Mutations in a nanobody designed against a halobacterial response regulator

The starting design is a nanobody modelled against a response regulator receiver protein from Halobacteria. Its CDR3 loop pairs with a target strand, while its other loops and framework rest on nearby helices and loops. All structures and binding effects described here are computed, not measured.

Target sequence: MAPPDRIEHLLLAEDNPGDVRLTKELLKGWDRDPTVHVVSDGADALDFLHQSGEHGDAPRPDVVLLDLNLPRVDGTEVLRELDDDVRDIPVIVLSGTEPGGDKELDDLEDRVQAVAVKPLDVDVLDEVARSVQN

Starting nanobody: QVQLVESGGGSVQAGGSLRLSCAASGVTSDIRIMGWFRQAPGKQREFVAAIRLSDERTYYADSVKGRFTITRDNAKNTMYLQMDSLKPEDTAVYYCNARELNSRLRHENYWGQGTQVTVSS

Predicted starting complex, target first:
């Protein structure tokens, strides 16, 4: 009997060090205990997901936490540039704290599994893990 | 519809304490996290503290750890922020926040009107 899908590798694309620390603290309270891989700009996120450049040996993530406000290549551009073979990796967009203005996804809406306001709610991760089992 | 009303703001000298309250109405099981954010003059709104409603686990920004405590009264749908050892850097408008996760796994934010906290030297 195959075990339930597990989140063993999590990619966090986030350039704010305080938000990285807070997300890691929150994940310590989560019972899945994934390996957290951090990239701080969109170009590194793409290289990680495509297993290219400095990230040629990167593991395939089970889920991506993606802040759209990344330097160099922003998160919406990351979503547009994903190759077909990595498009099935669930992406959770991390939204900032600004009132009323939390996303600009439009035609990218189907590329995103969830939109979570920081700090991350691990219940969102649990719901995403359940949906990819299908 | 979620409605949030803050109270308890005011002026205090450094080292003092204040307790903020957030009365919530219209809260459903889809509300997963409630918390406090603050905005100082000329700065972006920043996270202060949050409580996850499913297990009451709490989270704090580094700048307030050990000084601020978030609690919730489940029976009254009221959230509190106890602020001790206040510093002038804590001067800001404090906003209550609730986050709803809809069936499409999208957070929707609800905000109170804000309450002013002023800490003088």
């Amino acid at each position: 009997m195959a075990p339930p899908d597990r989140i063993e590798h999590l990619l966090l694309a986030e350039d704010n060090p305080g938000d990285v620390r807070l997300t890691k603290e929150l994940l310590k309270g989560w019972d899945r205990d994934p390996t957290v891989h951090v990239v701080s700009d969109g170009a590194d996120a793409l290289d990680f997901l495509h297993q290219s450049g400095e990230h040629g040996d990167a593991p395939r993530p089970d889920v991506v936490l993606l802040d759209l406000n990344l330097p160099r290549v922003d998160g919406t551009e990351v979503l547009r540039e994903l190759d077909d073979d990595v498009r099935d990796i669930p992406v959770i967009v991390l939204s900032g704290t600004e009132p009323g203005g939390d996303k600009e996804l439009d035609d990218l809406e189907d590329r995103v599994q969830a939109v979570a306001v920081k700090p991350l709610d691990v219940d969102v991760l649990d719901e995403v893990a359940r949906s990819v089992q299908n | 519809q979620v409605q949030l009303v803050e109270s308890g703001g005011g002026s205090v000298q450094a080292g003092g304490s204040l307790r903020l309250s957030c009365a919530a109405s219209g809260v459903t099981s889809d509300i997963r996290i409630m918390g406090w954010f603050r905005q100082a003059p000329g700065k972006q709104r920043e996270f202060v503290a949050a409580i996850r409603l499913s297990d009451e686990r709490t989270y704090y920004a580094d700048s307030v750890k050990g000084r601020f405590t978030i609690t919730r009264d489940n029976a009254k749908n009221t959230m509190y922020l106890q602020m001790d050892s206040l510093k002038p850097e804590d001067t800001a408008v404090y906003y209550c926040n609730a986050r709803e996760l809809n069936s499409r796994l999208r957070h929707e934010n609800y905000w109170g009107q804000g309450t002013q906290v002023t800490v003088s030297s």

Residues are numbered sequentially along each chain, not by an antibody scheme. Binder Leu105 and His107 form backbone hydrogen bonds with target Val115, and framework Phe47 covers target Leu22 and Pro119. Each design is compared with its parent, the best design up to that point.

The first design combines I33L and R99M. In the parent, Ile33 of CDR1 touches target Asp121, and Arg99 of CDR3 lies against target Val117 and hydrogen-bonds to the backbone there and at Lys118. The result is a large predicted loss. No reliable binding pose emerges, possibly because methionine cannot donate arginine's hydrogen bonds, though the two mutations are not separated.

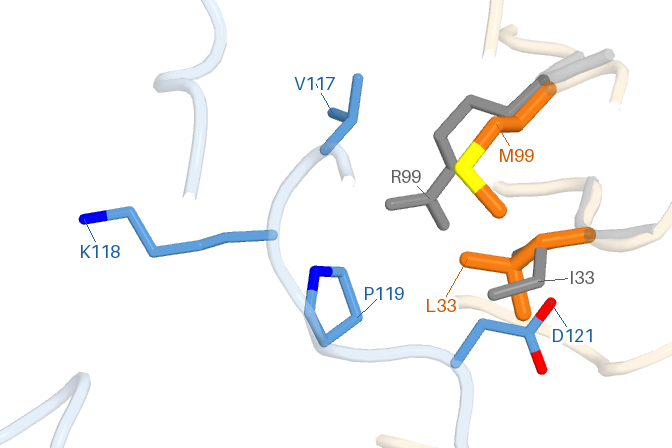
I33L and R99M laid onto the parent's pose, with old side chains gray, new ones orange, and target Val117, Lys118, Pro119 and Asp121 blue. Only one of the repeated predictions is pictured each time, with dashes for its possible hydrogen bonds; the text counts only contacts that most of the models share.

Next, I33H is paired with R52K in CDR2. Ile33 rests on target Asp121, while Arg52 only grazes target residues Asp121 to Asp123. The design ranks about level with the parent and is not adopted. His33 hydrogen-bonds to target Asp121, and Lys52 forms salt bridges with both aspartates. Elsewhere, binder Arg106 gains contact with target Ala114, and binder Arg57 leaves target Gly29. The new polar bonds may only repay the cost of displacing water.

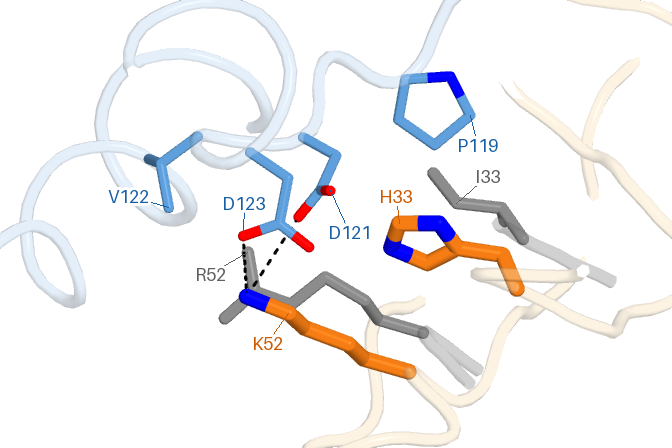
I33H and R52K beside target Pro119, Asp121, Val122 and Asp123.

R99T alone replaces the arginine that bonds to the target backbone at Val117 and Lys118. It is expected to reduce affinity. The pose is uncertain, but threonine is probably too short to reach those backbone groups.

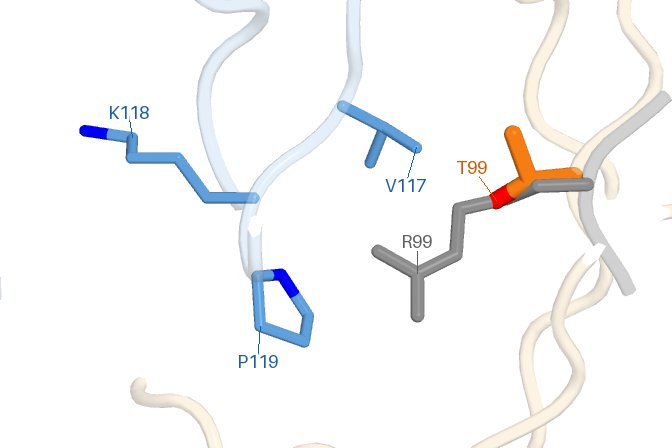
R99T with target Val117, Lys118 and Pro119.

L105Y changes the CDR3 leucine that sits among target Ala114, Glu127 and Val128, between strand and helix. This design ranks far lower. It has no dependable pose, and a plausible explanation is that the space cannot hold a large ring with a polar tip.

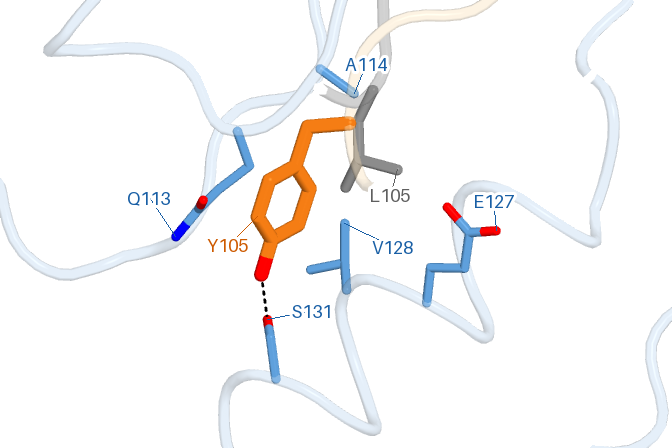
L105Y among target Ala114, Glu127, Val128 and Ser131.

R99L and N109Y alter two neighbours of target Val117: Arg99, which bonds to its backbone, and Asn109, which just brushes it. Together they bring a large predicted loss, with no clear placement on the target. Leucine, like methionine and threonine, lacks arginine's long hydrogen-bonding arm, but the added tyrosine may share the blame.

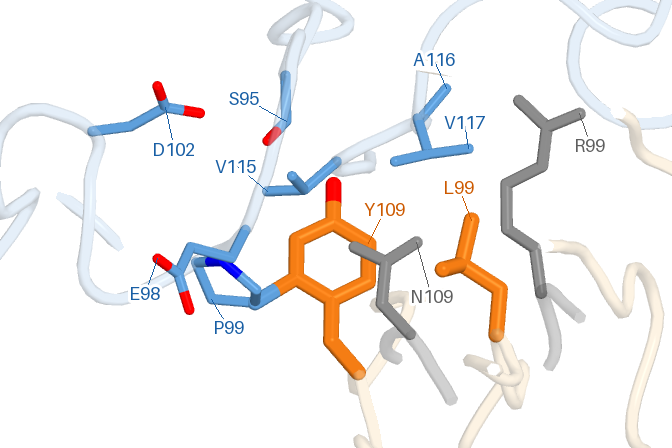
R99L and N109Y with target Ser95, Glu98, Val115 and Val117.

Another design carries R32L and Y59W. Binder Arg32 forms a salt bridge with target Asp123, and binder Tyr59 leans on target Leu26. Predicted affinity falls sharply. New contacts cannot be assigned, and either the missing charge or the larger ring could be responsible.

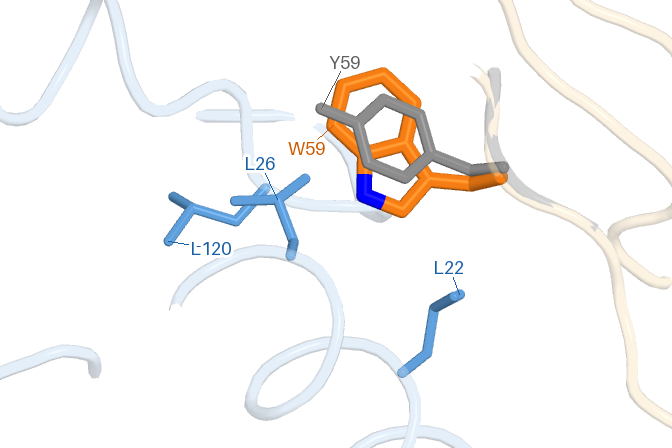
Y59W laid onto the parent's pose, near target Leu22, Leu26 and Leu120.

R32Y and L105I replace the same partner of target Asp123 and the leucine that meets target Ala114, Glu127 and Val128. The pair ranks far below the parent and gives no trustworthy pose. Tyrosine cannot keep the salt bridge, and isoleucine branches closer to the backbone than leucine does, so both changes may matter.

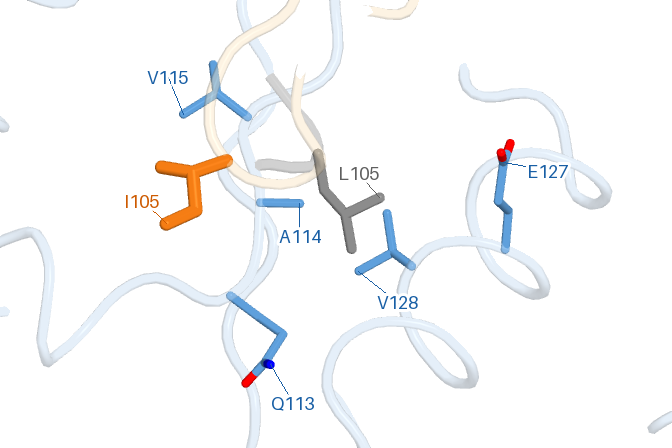
L105I among target Ala114, Val115, Glu127 and Val128.

L101R and L105M change both CDR3 leucines, the first touching target Val124 and the second lying between target Ala114 and Val128. They are expected to reduce affinity greatly. The binding geometry is unresolved. A charge beside valine may be costly, as may exchanging leucine for the more flexible methionine.

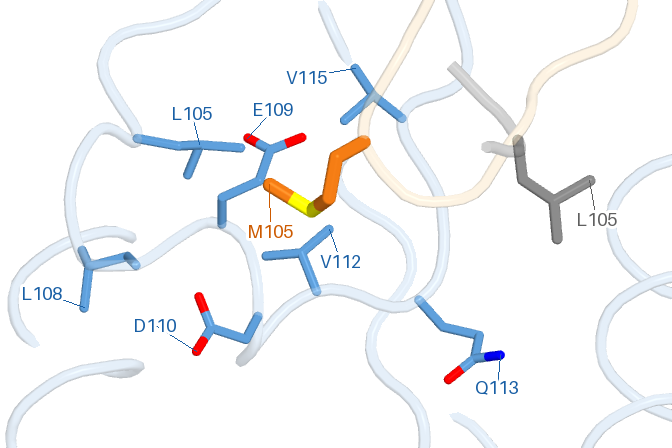
Binder mutation L105M laid onto the parent's pose, with target Leu108, Glu109, Val112, Gln113 and Val115.

R106L replaces an arginine that pairs with target Glu109, hydrogen-bonds to the target backbone at Glu109 and Gln113, and lies on target Val115. The predicted loss is large. Although no firm pose is available, the likely cause is that leucine offers nonpolar contact without any of those polar bonds.

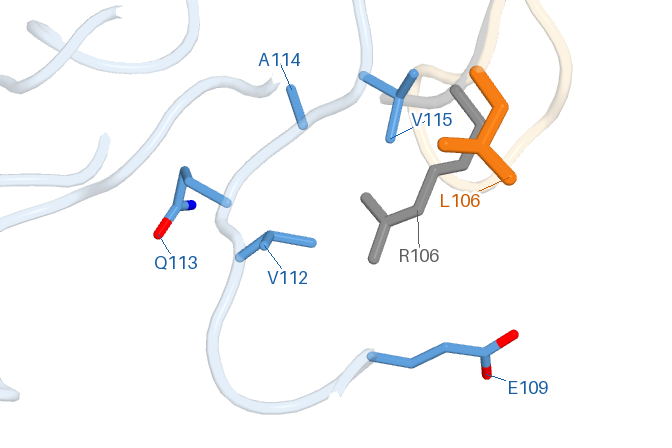
R106L near target Glu109, Val112, Gln113 and Val115.

H107T changes a residue that pairs with the backbone of target Val115, touches target Ala116 and Val117, and hydrogen-bonds to the Val117 backbone. The design ranks higher and becomes the parent. Thr107 keeps the strand pairing and the packing, but trades the bond to Val117 for a further one to the Val115 backbone. Threonine is compact and favors an extended backbone, which may steady the pairing.

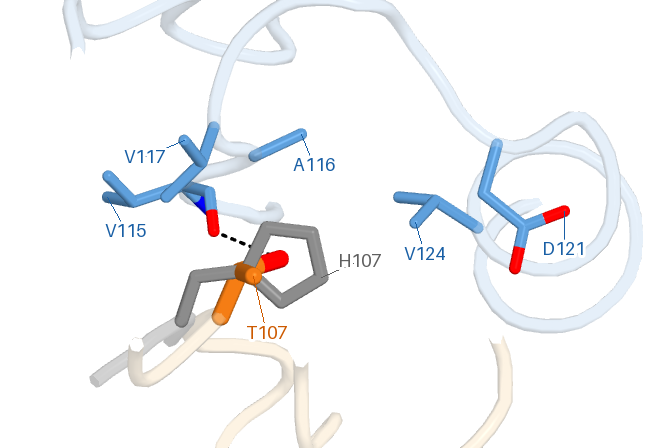
H107T alongside target Val115, Ala116 and Val117.

T107Y then replaces that threonine, which bonds to target Val115 and rests against Ala116 and Val117 on the same strand. A large predicted loss follows, so Thr107 stays. The pose is indeterminate, but with threonine ranking above histidine and tyrosine far below threonine, room here appears limited.

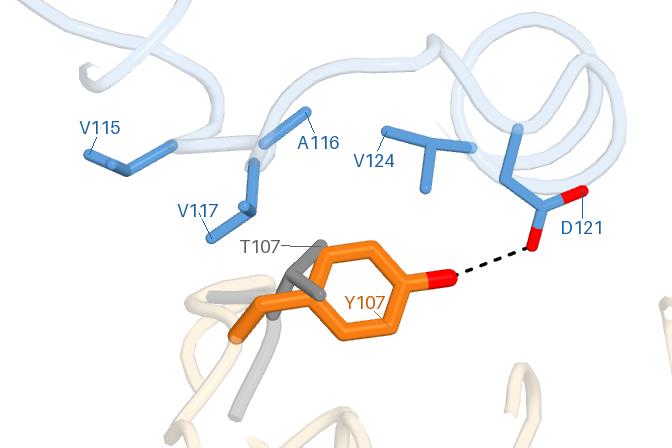
T107Y with target Val115, Ala116, Val117, Asp121 and Val124.

L101F puts an aromatic ring in place of the leucine touching target Val124. It ranks much lower, and the nanobody cannot be placed reliably. Because phenylalanine is also hydrophobic, size or shape is the more likely problem.

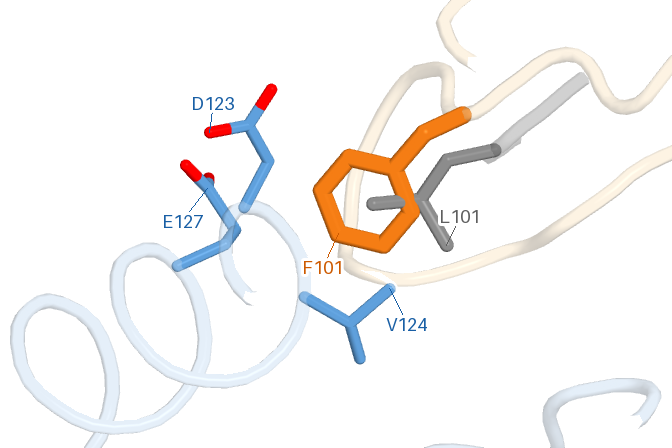
L101F facing target Asp123, Val124 and Glu127.

R32D and R106H change two arginines. In the current parent, Arg32 forms salt bridges with target Asp123 and Glu127, while Arg106 pairs with target Glu109 and bonds to the nearby target backbone. The combination is expected to weaken binding substantially. No credible pose results. Aspartate probably repels the acidic helix, and the shorter, mostly neutral histidine is unlikely to stand in for arginine, though their separate effects are unknown.

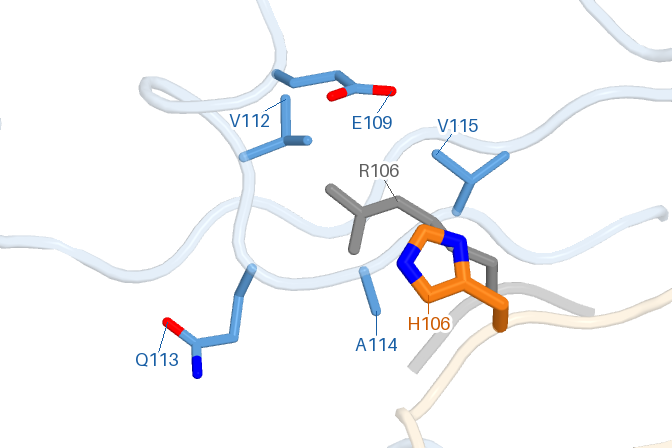
R106H near target Glu109, Val112, Gln113 and Val115.

N109Q lengthens by one carbon a binder side chain that now sits against target Val117. It gives a predicted gain and is carried forward with H107T. Gln109 keeps that contact and adds a hydrogen bond to the backbone of target Thr97, suggesting that the extra length brings its amide within reach of this loop.

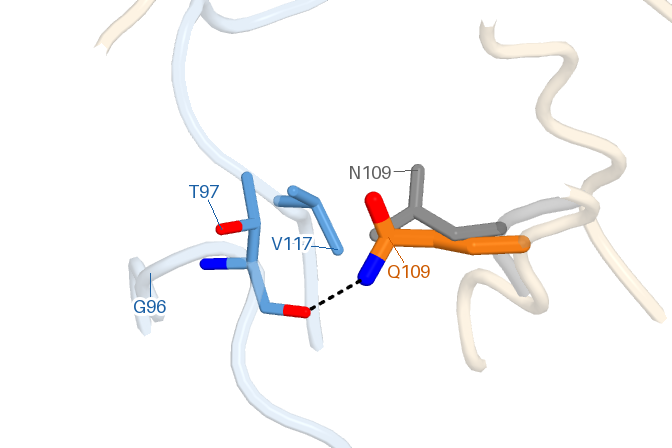
N109Q with target Gly96, Thr97 and Val117.

I33M and E56G alter CDR1 and CDR2 residues that have no consistent target contact in this parent. The pair is expected to enhance affinity, and both mutations are kept. Met33 settles against target Asp121, whereas Gly56 makes no lasting contact. Methionine's reach may help, as may removing a negative charge from a binder facing an acidic target, but neither mutation can be credited alone.

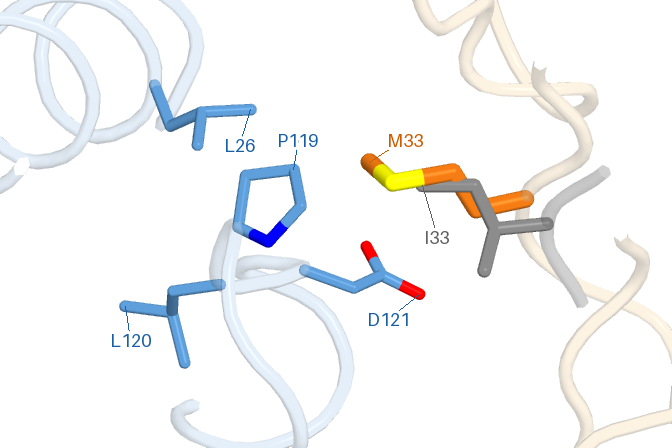
I33M near target Leu26, Pro119, Leu120 and Asp121.

The best design overall carries I33M, E56G, H107T and N109Q. It ranks far higher than the starting design, and its interface is predicted with moderate confidence.

Final nanobody: QVQLVESGGGSVQAGGSLRLSCAASGVTSDIRMMGWFRQAPGKQREFVAAIRLSDGRTYYADSVKGRFTITRDNAKNTMYLQMDSLKPEDTAVYYCNARELNSRLRTEQYWGQGTQVTVSS

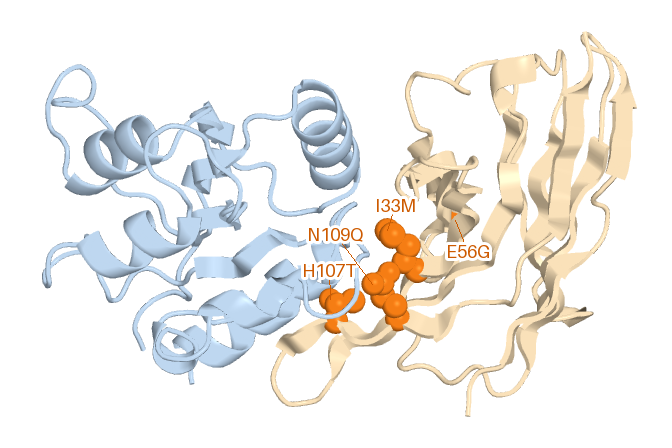
The whole final complex, with the target pale blue, the binder pale orange and the side chains that differ from the start as orange spheres.

Against this target, the predictions favor a CDR3 that pairs with the target strand at Val115 and follows it to Val117. On the binder, they prefer a compact threonine at 107, arginine at 99 to reach the strand's backbone, and glutamine at 109 to reach target Thr97. Leucine suits binder positions 101 and 105, which face the target helix bearing Val124 and Val128.

Around this core, the predictions favor arginine at binder position 106, opposite target Glu109. Evidence from paired mutations alone also supports binder Arg32 opposite target Asp123 and Glu127, and binder Met33 together with Gly56. The changes to avoid are bulky aromatic rings at binder positions 101, 105 and 107, and replacement of the arginines at 99, 106 and probably 32. Extra salt bridges near target Asp121 do not necessarily bring a predicted gain.